# Mutating a minibinder against methionine–tRNA ligase

The target is methionine–tRNA ligase from Bacteria candidate phyla, possibly a single domain of it.

Target sequence: MEFKPEITLKDFEKLDIRVATVLEASVVEGSDKLIRLVFDLGNGVKRQILTGMAKWYSPLDCIGKQTLILANLAPRKMMGLFSEGMLLSVGSDNNSKPILILLEDKVENGEEVH

Starting binder: GRSYAEALAREQFERVANDPNFVFARETVEYYVAAVRKEKGLSDEQYAEFRAVFFRLRDEYLAAQ

This is the structural model for those sequences.
């Protein structure tokens, strides 16, 4: 097992990881890999994120789930849409189902991970 | 006999009620029922009944918590 290079606490504090609930989910036209998600971060704040889970998850499987997102990733254009963050997951590769990181208890959307 | 829309609403509600991670906030549920309409191709009449039954079940569920 090789760990990534060491970082400082100041480096970690640059990551804006938030609790968010999926409000919208849809397939992405022209892609068999991407699902478009819109997350509720509370207080009227929303984030659109594209994620490579379509092989294992339907849009309806995603709506209503509360999970963790990286909210301050620079926007990326993918298949003509902007992805405004990153959904955190475990074990994702071409051959295995990505596992969502779900909370032990429900919390308010927008709560920070630290 | 239950209608198709009522049966679907009960089935879909049971699924999310058994998911400990599903958020039952009203806005979230509005998006969920709209997504079911799109996926199942519900007519206007079917959707109206589906939504009414689903929200009734939600309200009963939350009142019982």
């Amino acid at each position: 097992m090789e760990f990534k290079p060491e970082i400082t606490l100041k480096d970690f504090e640059k990551l804006d990881i938030r609790v968010a609930t999926v409000l919208e989910a849809s397939v992405v036209e022209g892609s068999d890999k991407l699902i478009r998600l819109v997350f509720d971060l509370g207080n009227g704040v929303k984030r659109q994120i594209l994620t490579g889970m379509a092989k294992w998850y339907s849009p309806l499987d995603c709506i209503g789930k509360q999970t963790l997102i990286l909210a301050n990733l620079a926007p990326r254009k993918m298949m003509g849409l902007f992805s405004e963050g990153m959904l955190l997951s475990v074990g994702s590769d071409n051959n295995s189902k990505p596992i969502l990181i779900l909370l032990e208890d429900k919390v308010e959307n927008g709560e920070e991970v630290h | 006999g239950r209608s198709y829309a009522e049966a679907l609403a009960r089935e879909q509600f049971e699924r999310v009620a058994n998911d400990p991670n599903f958020v039952f906030a009203r806005e979230t549920v509005e998006y969920y029922v709209a997504a079911v309409r799109k996926e199942k191709g519900l007519s206007d009449e079917q959707y109206a009944e589906f939504r009414a039954v689903f929200f009734r079940l939600r309200d009963e569920y939350l009142a019982a918590q």

All structures and binding effects here are computed, not measured, and could be mistaken.

## Round 1: T28V

Thr28, in the binder's second helix, rests against target Leu23. According to the prediction, the T28V variant binds better than the starting design, and it is carried forward. Valine lightly brushes target Thr21, Val22, Leu23, Ile63 and Gly64. Replacing a hydroxyl with a methyl probably suits this largely nonpolar patch.

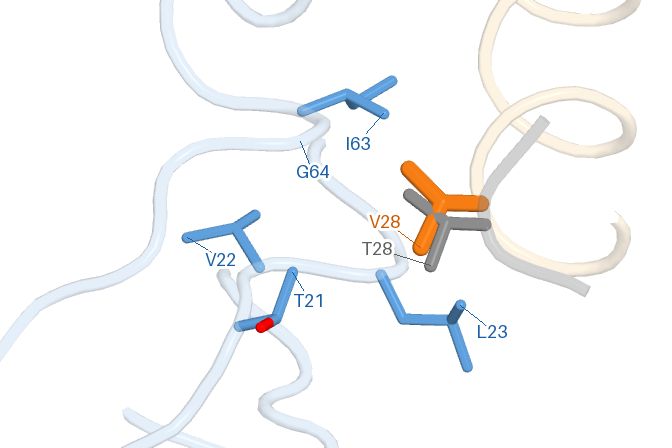
T28V beside target Thr21, Val22, Leu23, Ile63 and Gly64, with the old side chain gray, the new one orange and target residues blue. Only one of the repeated predictions is pictured each time, with dashes for its possible hydrogen bonds; the text follows the consensus of the predictions, so the two can differ.

## Round 2: E39M

Binder Glu39, further along that helix, lies against target Leu60. The predicted consequence of E39M is preserved binding, so Glu39 stays. Methionine meets the same leucine, suggesting that either side chain supplies enough hydrocarbon for the contact.

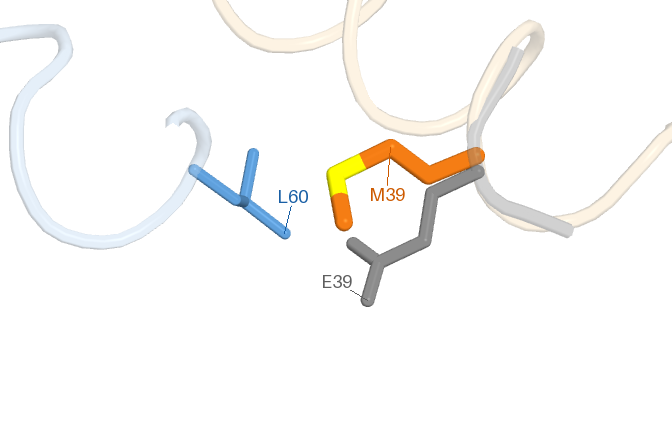
E39M with target Leu60.

## Round 3: P20H

Pro20, in the loop between the binder's first two helices, hydrogen-bonds through its backbone to target Lys106. Basically, P20H leaves predicted binding where it was, and is not adopted. Histidine keeps the bond, which needs no particular side chain.

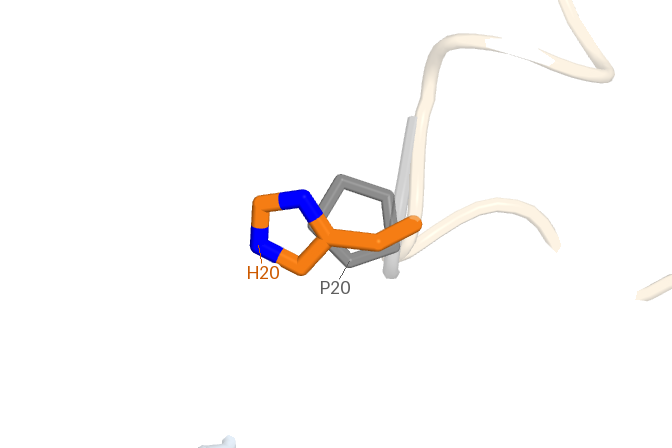
P20H, with no target residue near enough to draw.

## Round 4: F22Y+V23L+E27S+V36L

In the binder's loop, Phe22 touches target Gly64, while Val23 contacts target Thr21 and Lys106 and shares a backbone hydrogen bond with Gly64. In the second helix, Glu27 touches target Leu23 and forms a salt bridge with Lys46 near the like-charged Asp40, and Val36 meets target Leu60.

Versus the best design so far, this combination is predicted to bind far worse and is discarded. No reliable bound arrangement emerges. Crowding and the removal of Glu27's charge are plausible causes, but no mutation can be singled out.

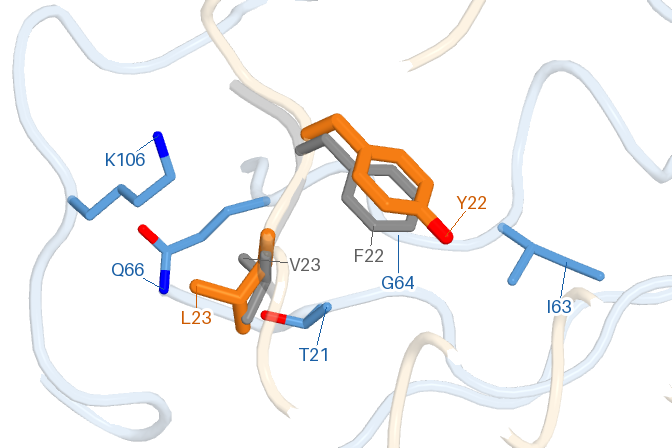
V23L and F22Y with target Thr21, Ile63, Gly64, Gln66 and Lys106.

## Round 5: A35G

Ala35, in the binder's second helix, grazes target Leu60 and Ile63. Against the best design so far, A35G likely loses on binding, so alanine stays. Glycine retains only a faint touch on Leu60. Removing the methyl may both leave a gap and loosen the helix.

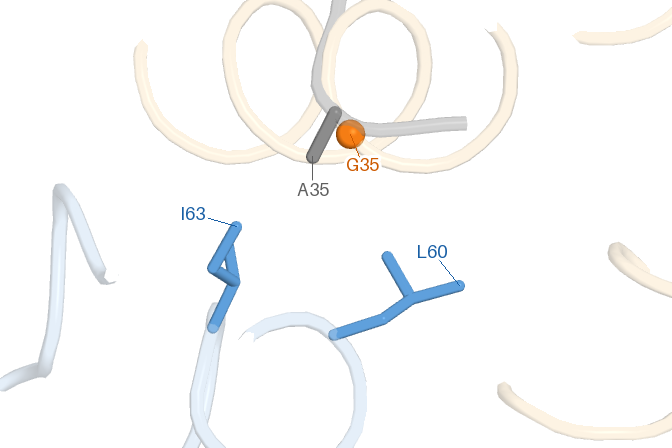
A35G with target Leu60 and Ile63.

## Round 6: Q12L

Gln12, in the binder's first helix, only just reaches target Leu60. According to the prediction, the Q12L variant binds about as well as the best design so far, and it is set aside. Leucine finds no lasting contact, so its hydrophobicity apparently goes unused.

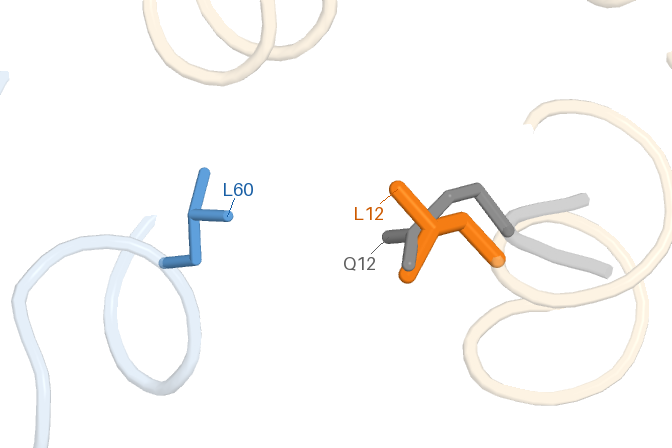
Q12L with target Leu60.

## Round 7: N21D

Asn21, in the binder's loop, hydrogen-bonds to the backbone of target Gln66 and touches Leu102. The computed consequence of N21D is weakened binding, so asparagine remains. Aspartate lies against target Lys65 and Leu102 but loses the hydrogen bond, possibly because it lacks the amide's donor group.

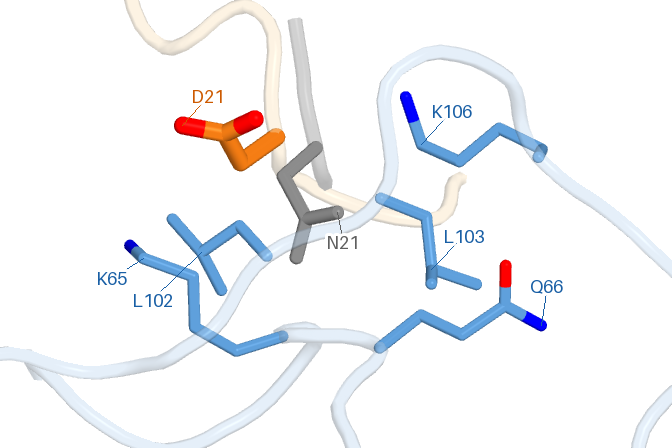
N21D with target Lys65, Gln66, Leu102, Leu103 and Lys106.

## Round 8: Y32A

Tyr32, in the binder's second helix, covers target Leu60 and Ile63. Basically, Y32A pushes predicted binding downward, and is dropped. Alanine scarcely reaches Ile63, and the salt bridge from binder Arg15 to target Asp61 also disappears. The ring probably buries hydrophobic surface that a methyl cannot.

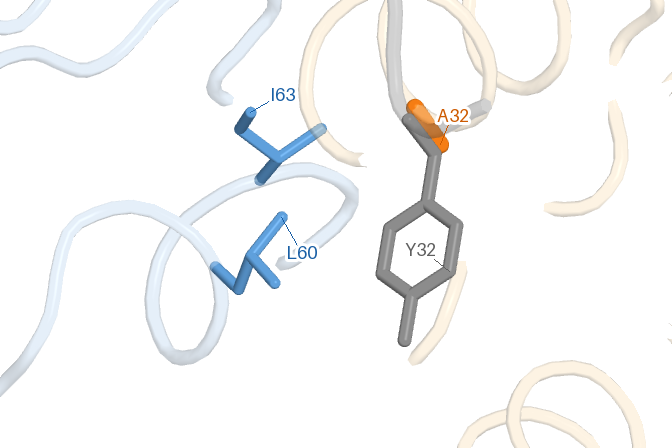
Y32A with target Leu60 and Ile63.

## Round 9: Q12N+E27A+V28F+Y31F

Binder Gln12 skims target Leu60, Glu27 pairs with target Lys46, and Val28 sits near target Leu23 and Gly64. Tyr31, also in the binder's second helix, contacts target Leu23 and Glu24, hydrogen-bonding to the latter.

Versus the best design so far, this set is expected to bind far worse and is rejected. The binder cannot be placed with confidence. Phenylalanine may be too bulky at position 28, but the simultaneous loss of polar groups at 27 and 31 leaves the cause open.

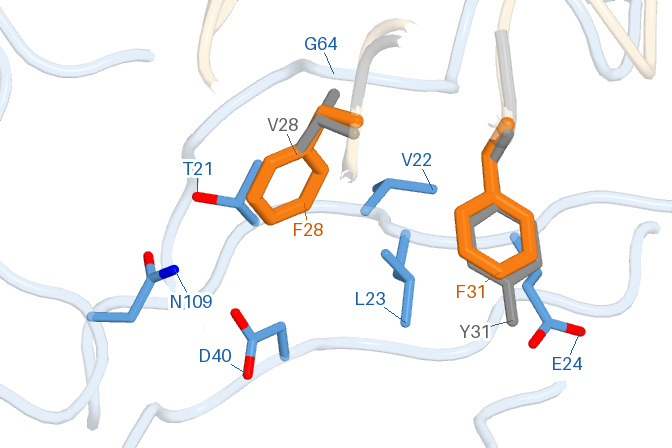
V28F and Y31F with target Thr21, Val22, Leu23, Glu24, Asp40, Gly64 and Asn109.

## Round 10: R15W+N21Y+E27D+V36L

Arg15, in the binder's first helix, forms a salt bridge with target Asp61. Binder Asn21 bonds to target Gln66, Glu27 pairs with target Lys46, and Val36 touches target Leu60.

Against the best design so far, this combination likely loses heavily on binding, and it is not kept. Trp15 has no stable partner, Tyr21 meets target Lys65 and Leu102 without the hydrogen bond, and Leu36 still touches Leu60. The shorter Asp27 loses Lys46 yet remains near target Asp40. The polar losses probably add up, though their shares are unknown.

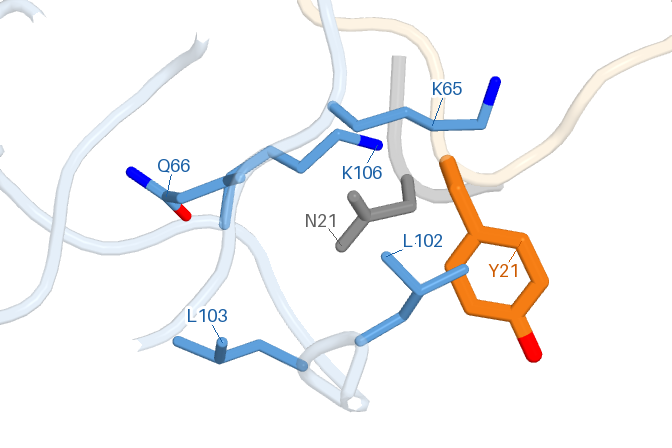
N21Y with target Lys65, Gln66, Leu102, Leu103 and Lys106.

## Round 11: Q12M

Binder Gln12 has only its marginal contact with target Leu60. According to the prediction, the Q12M variant binds much like the best design so far, so glutamine stays. Methionine also just skims Leu60. Binder Arg15 loses its salt bridge at no evident cost, so that pairing may be dispensable.

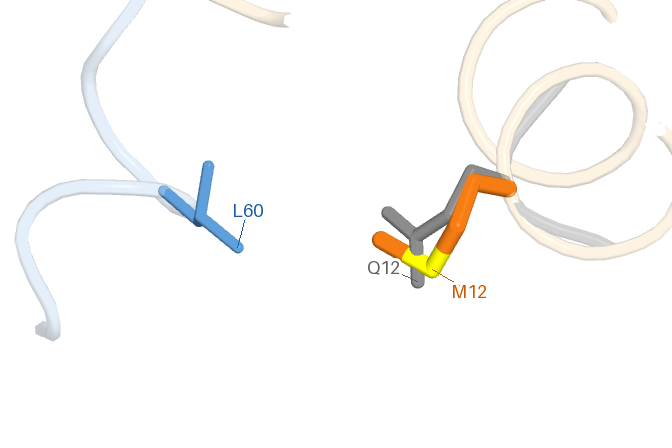
Q12M with target Leu60.

## Round 12: F22T

The binder's Phe22 lies against target Gly64. The predicted consequence of F22T is greatly weakened binding, and it is discarded. Threonine still touches Gly64, so contacts alone do not explain the drop. The ring may cover this surface better or help shape the loop.

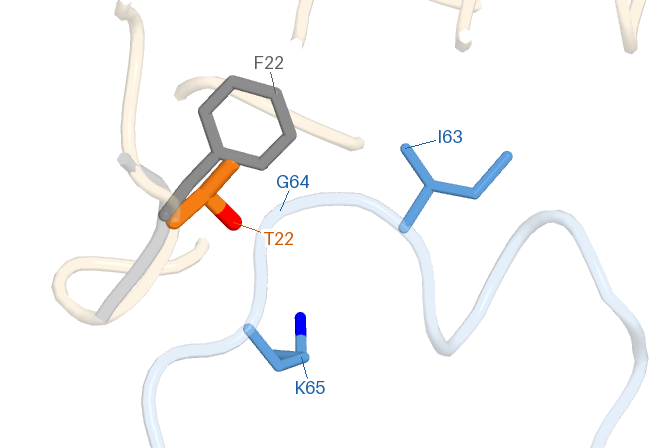
F22T with target Ile63, Gly64 and Lys65.

## Round 13: F22A

Here Phe22, the binder's ring over target Gly64, becomes alanine. Basically, F22A pushes computed binding downward, and phenylalanine is retained. Alanine only grazes target Gly64, Lys65 and Lys106, and new contacts from neighboring loop residues evidently fail to compensate. The loss is smaller than with threonine, so size is unlikely to be the whole explanation.

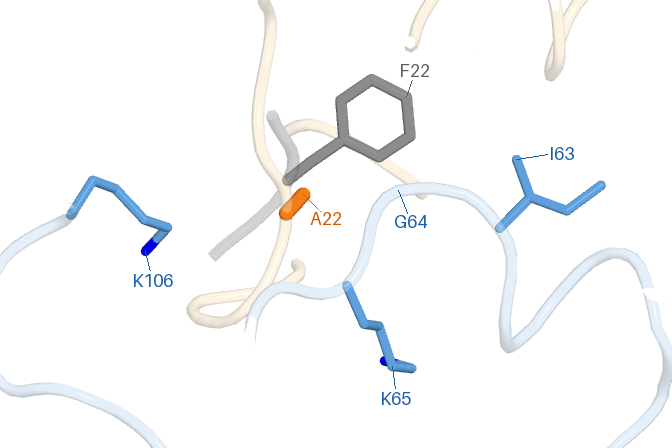
F22A with target Ile63, Gly64, Lys65 and Lys106.

## Round 14: Y31H

Binder Tyr31 rests on target Leu23 and Glu24 and hydrogen-bonds to the glutamate. Versus the best design so far, Y31H is predicted to bind better, and it joins T28V. Histidine makes the same contacts, so they do not explain the gain. A smaller polar ring may simply fit better.

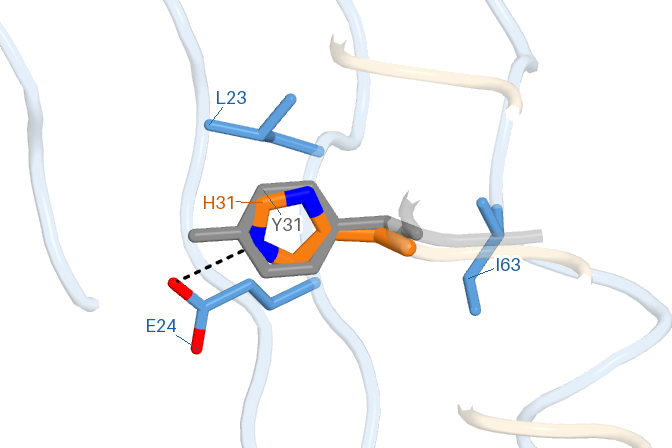
Y31H with target Leu23, Glu24 and Ile63.

## Round 15: K38R

Lys38, in the binder's second helix, has no persistent contact with the target. Against the best design so far, K38R likely ties on binding, so lysine stays. Arginine brushes target Ala25, apparently too lightly to matter.

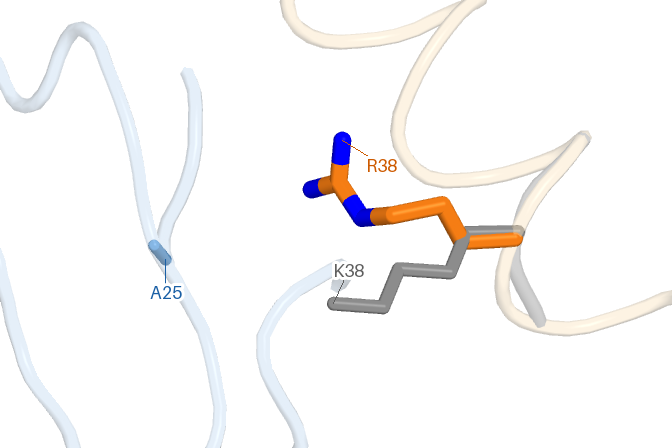
K38R with target Ala25.

## Round 16: R2L+K38R+S43T+R58Y

None of these binder residues steadily touches the target: Arg2 and Ser43 lie in loops, Lys38 in the second helix and Arg58 in the third. According to the prediction, this variant binds better than the best design so far, and all four mutations are carried forward.

Arg38 now hydrogen-bonds to the backbone of target Ala25, while the other three still make no lasting contact. Binder Arg15 gains contact with target Leu60, and binder Glu39 with target Pro59, although His31 loses its hydrogen bond. Since K38R alone was neutral, the gain seems to need the other mutations, perhaps through a subtle repositioning of the helices.

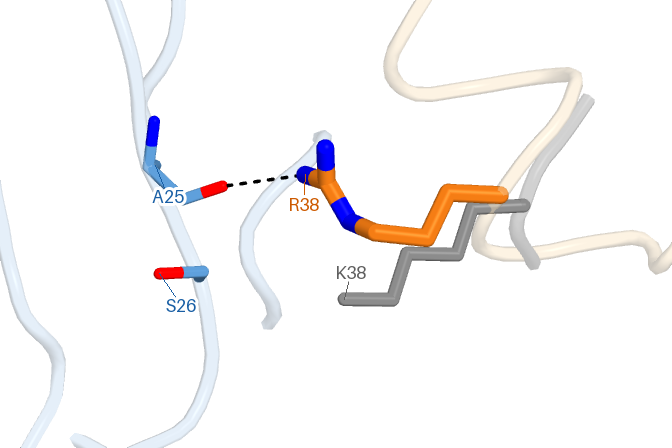
K38R with target Ala25 and Ser26.

## Round 17: R15T+F22L+E27Q+R38K

Binder Arg15 engages target Leu60 and Asp61, and Phe22 now covers target Ile63 and Gly64. Binder Glu27 pairs with target Lys46, and Arg38 bonds to target Ala25.

The modelled consequence of this set is sharply weakened binding, so it is rejected. Thr15 falls out of contact, Leu22 skims its old partners, Gln27 loses the salt bridge, and Lys38 merely grazes target Ser26. Loop contacts fade too, suggesting a general loosening that cannot be assigned to one mutation.

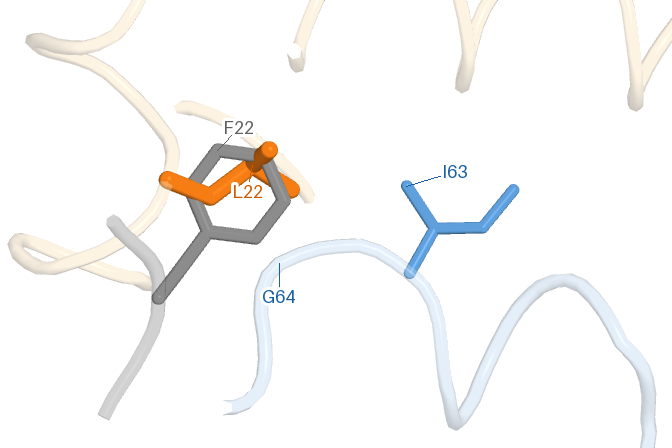
F22L with target Ile63 and Gly64.

## Round 18: H31L

Binder His31 sits against target Leu23 and Glu24. Basically, H31L pushes predicted binding steeply downward, so histidine stays. Leucine keeps Leu23 but loses Glu24, and binder residues 15, 22 and 27 each shed some packing. A flat, polar ring probably suits this partly charged surface better than a branched hydrocarbon.

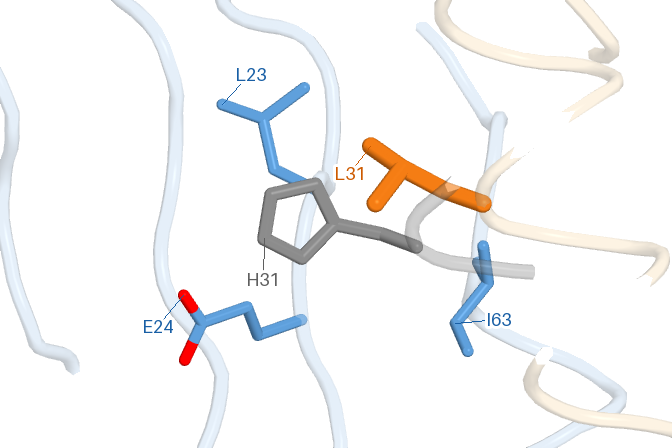
H31L with target Leu23, Glu24 and Ile63.

## The resulting design

The best design overall comes from round 16 and carries R2L+T28V+Y31H+K38R+S43T+R58Y. It is predicted to bind far better than the starting design, with a confidently modelled interface.

Final binder: GLSYAEALAREQFERVANDPNFVFAREVVEHYVAAVRREKGLTDEQYAEFRAVFFRLYDEYLAAQ

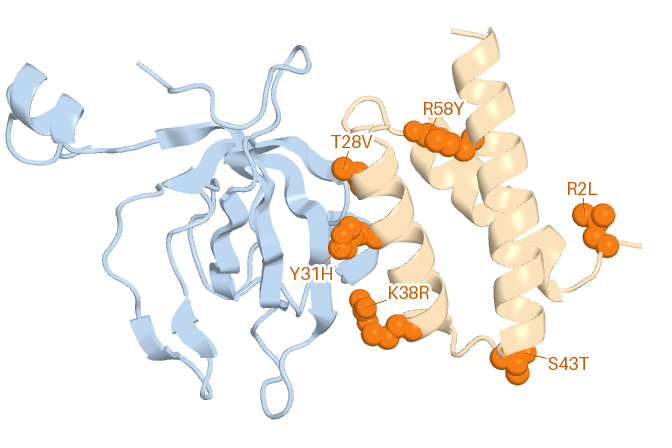
The final complex, with the target pale blue, the binder pale orange and side chains that differ from the start as orange spheres.

## What this target wants from a binder

The predictions favor a binder whose second helix and preceding loop cover target Leu23, Leu60, Ile63 and Gly64. In the helix, they prefer a compact nonpolar valine at 28, a polar ring at 31 (histidine over tyrosine), a large ring at 32 and alanine over glycine at 35. In the loop, they prefer phenylalanine at 22 and asparagine over aspartate at 21, with binder Val23 bonding backbone to backbone with target Gly64.

Around this core, the final model pairs binder Arg15, Asp19 and Glu27 with target Asp61, Lys65 and Lys46, respectively. Every variant altering Glu27 is predicted to bind far worse, but all carry other mutations, so its own importance is unproven. Arginine at binder position 38 is favored only alongside the changes at 2, 43 and 58, while positions 12, 20 and 39 tolerate the substitutions tried without gain.

The predictions argue against stripping the rings from binder positions 22, 31 or 32, and against changing several established contacts at once.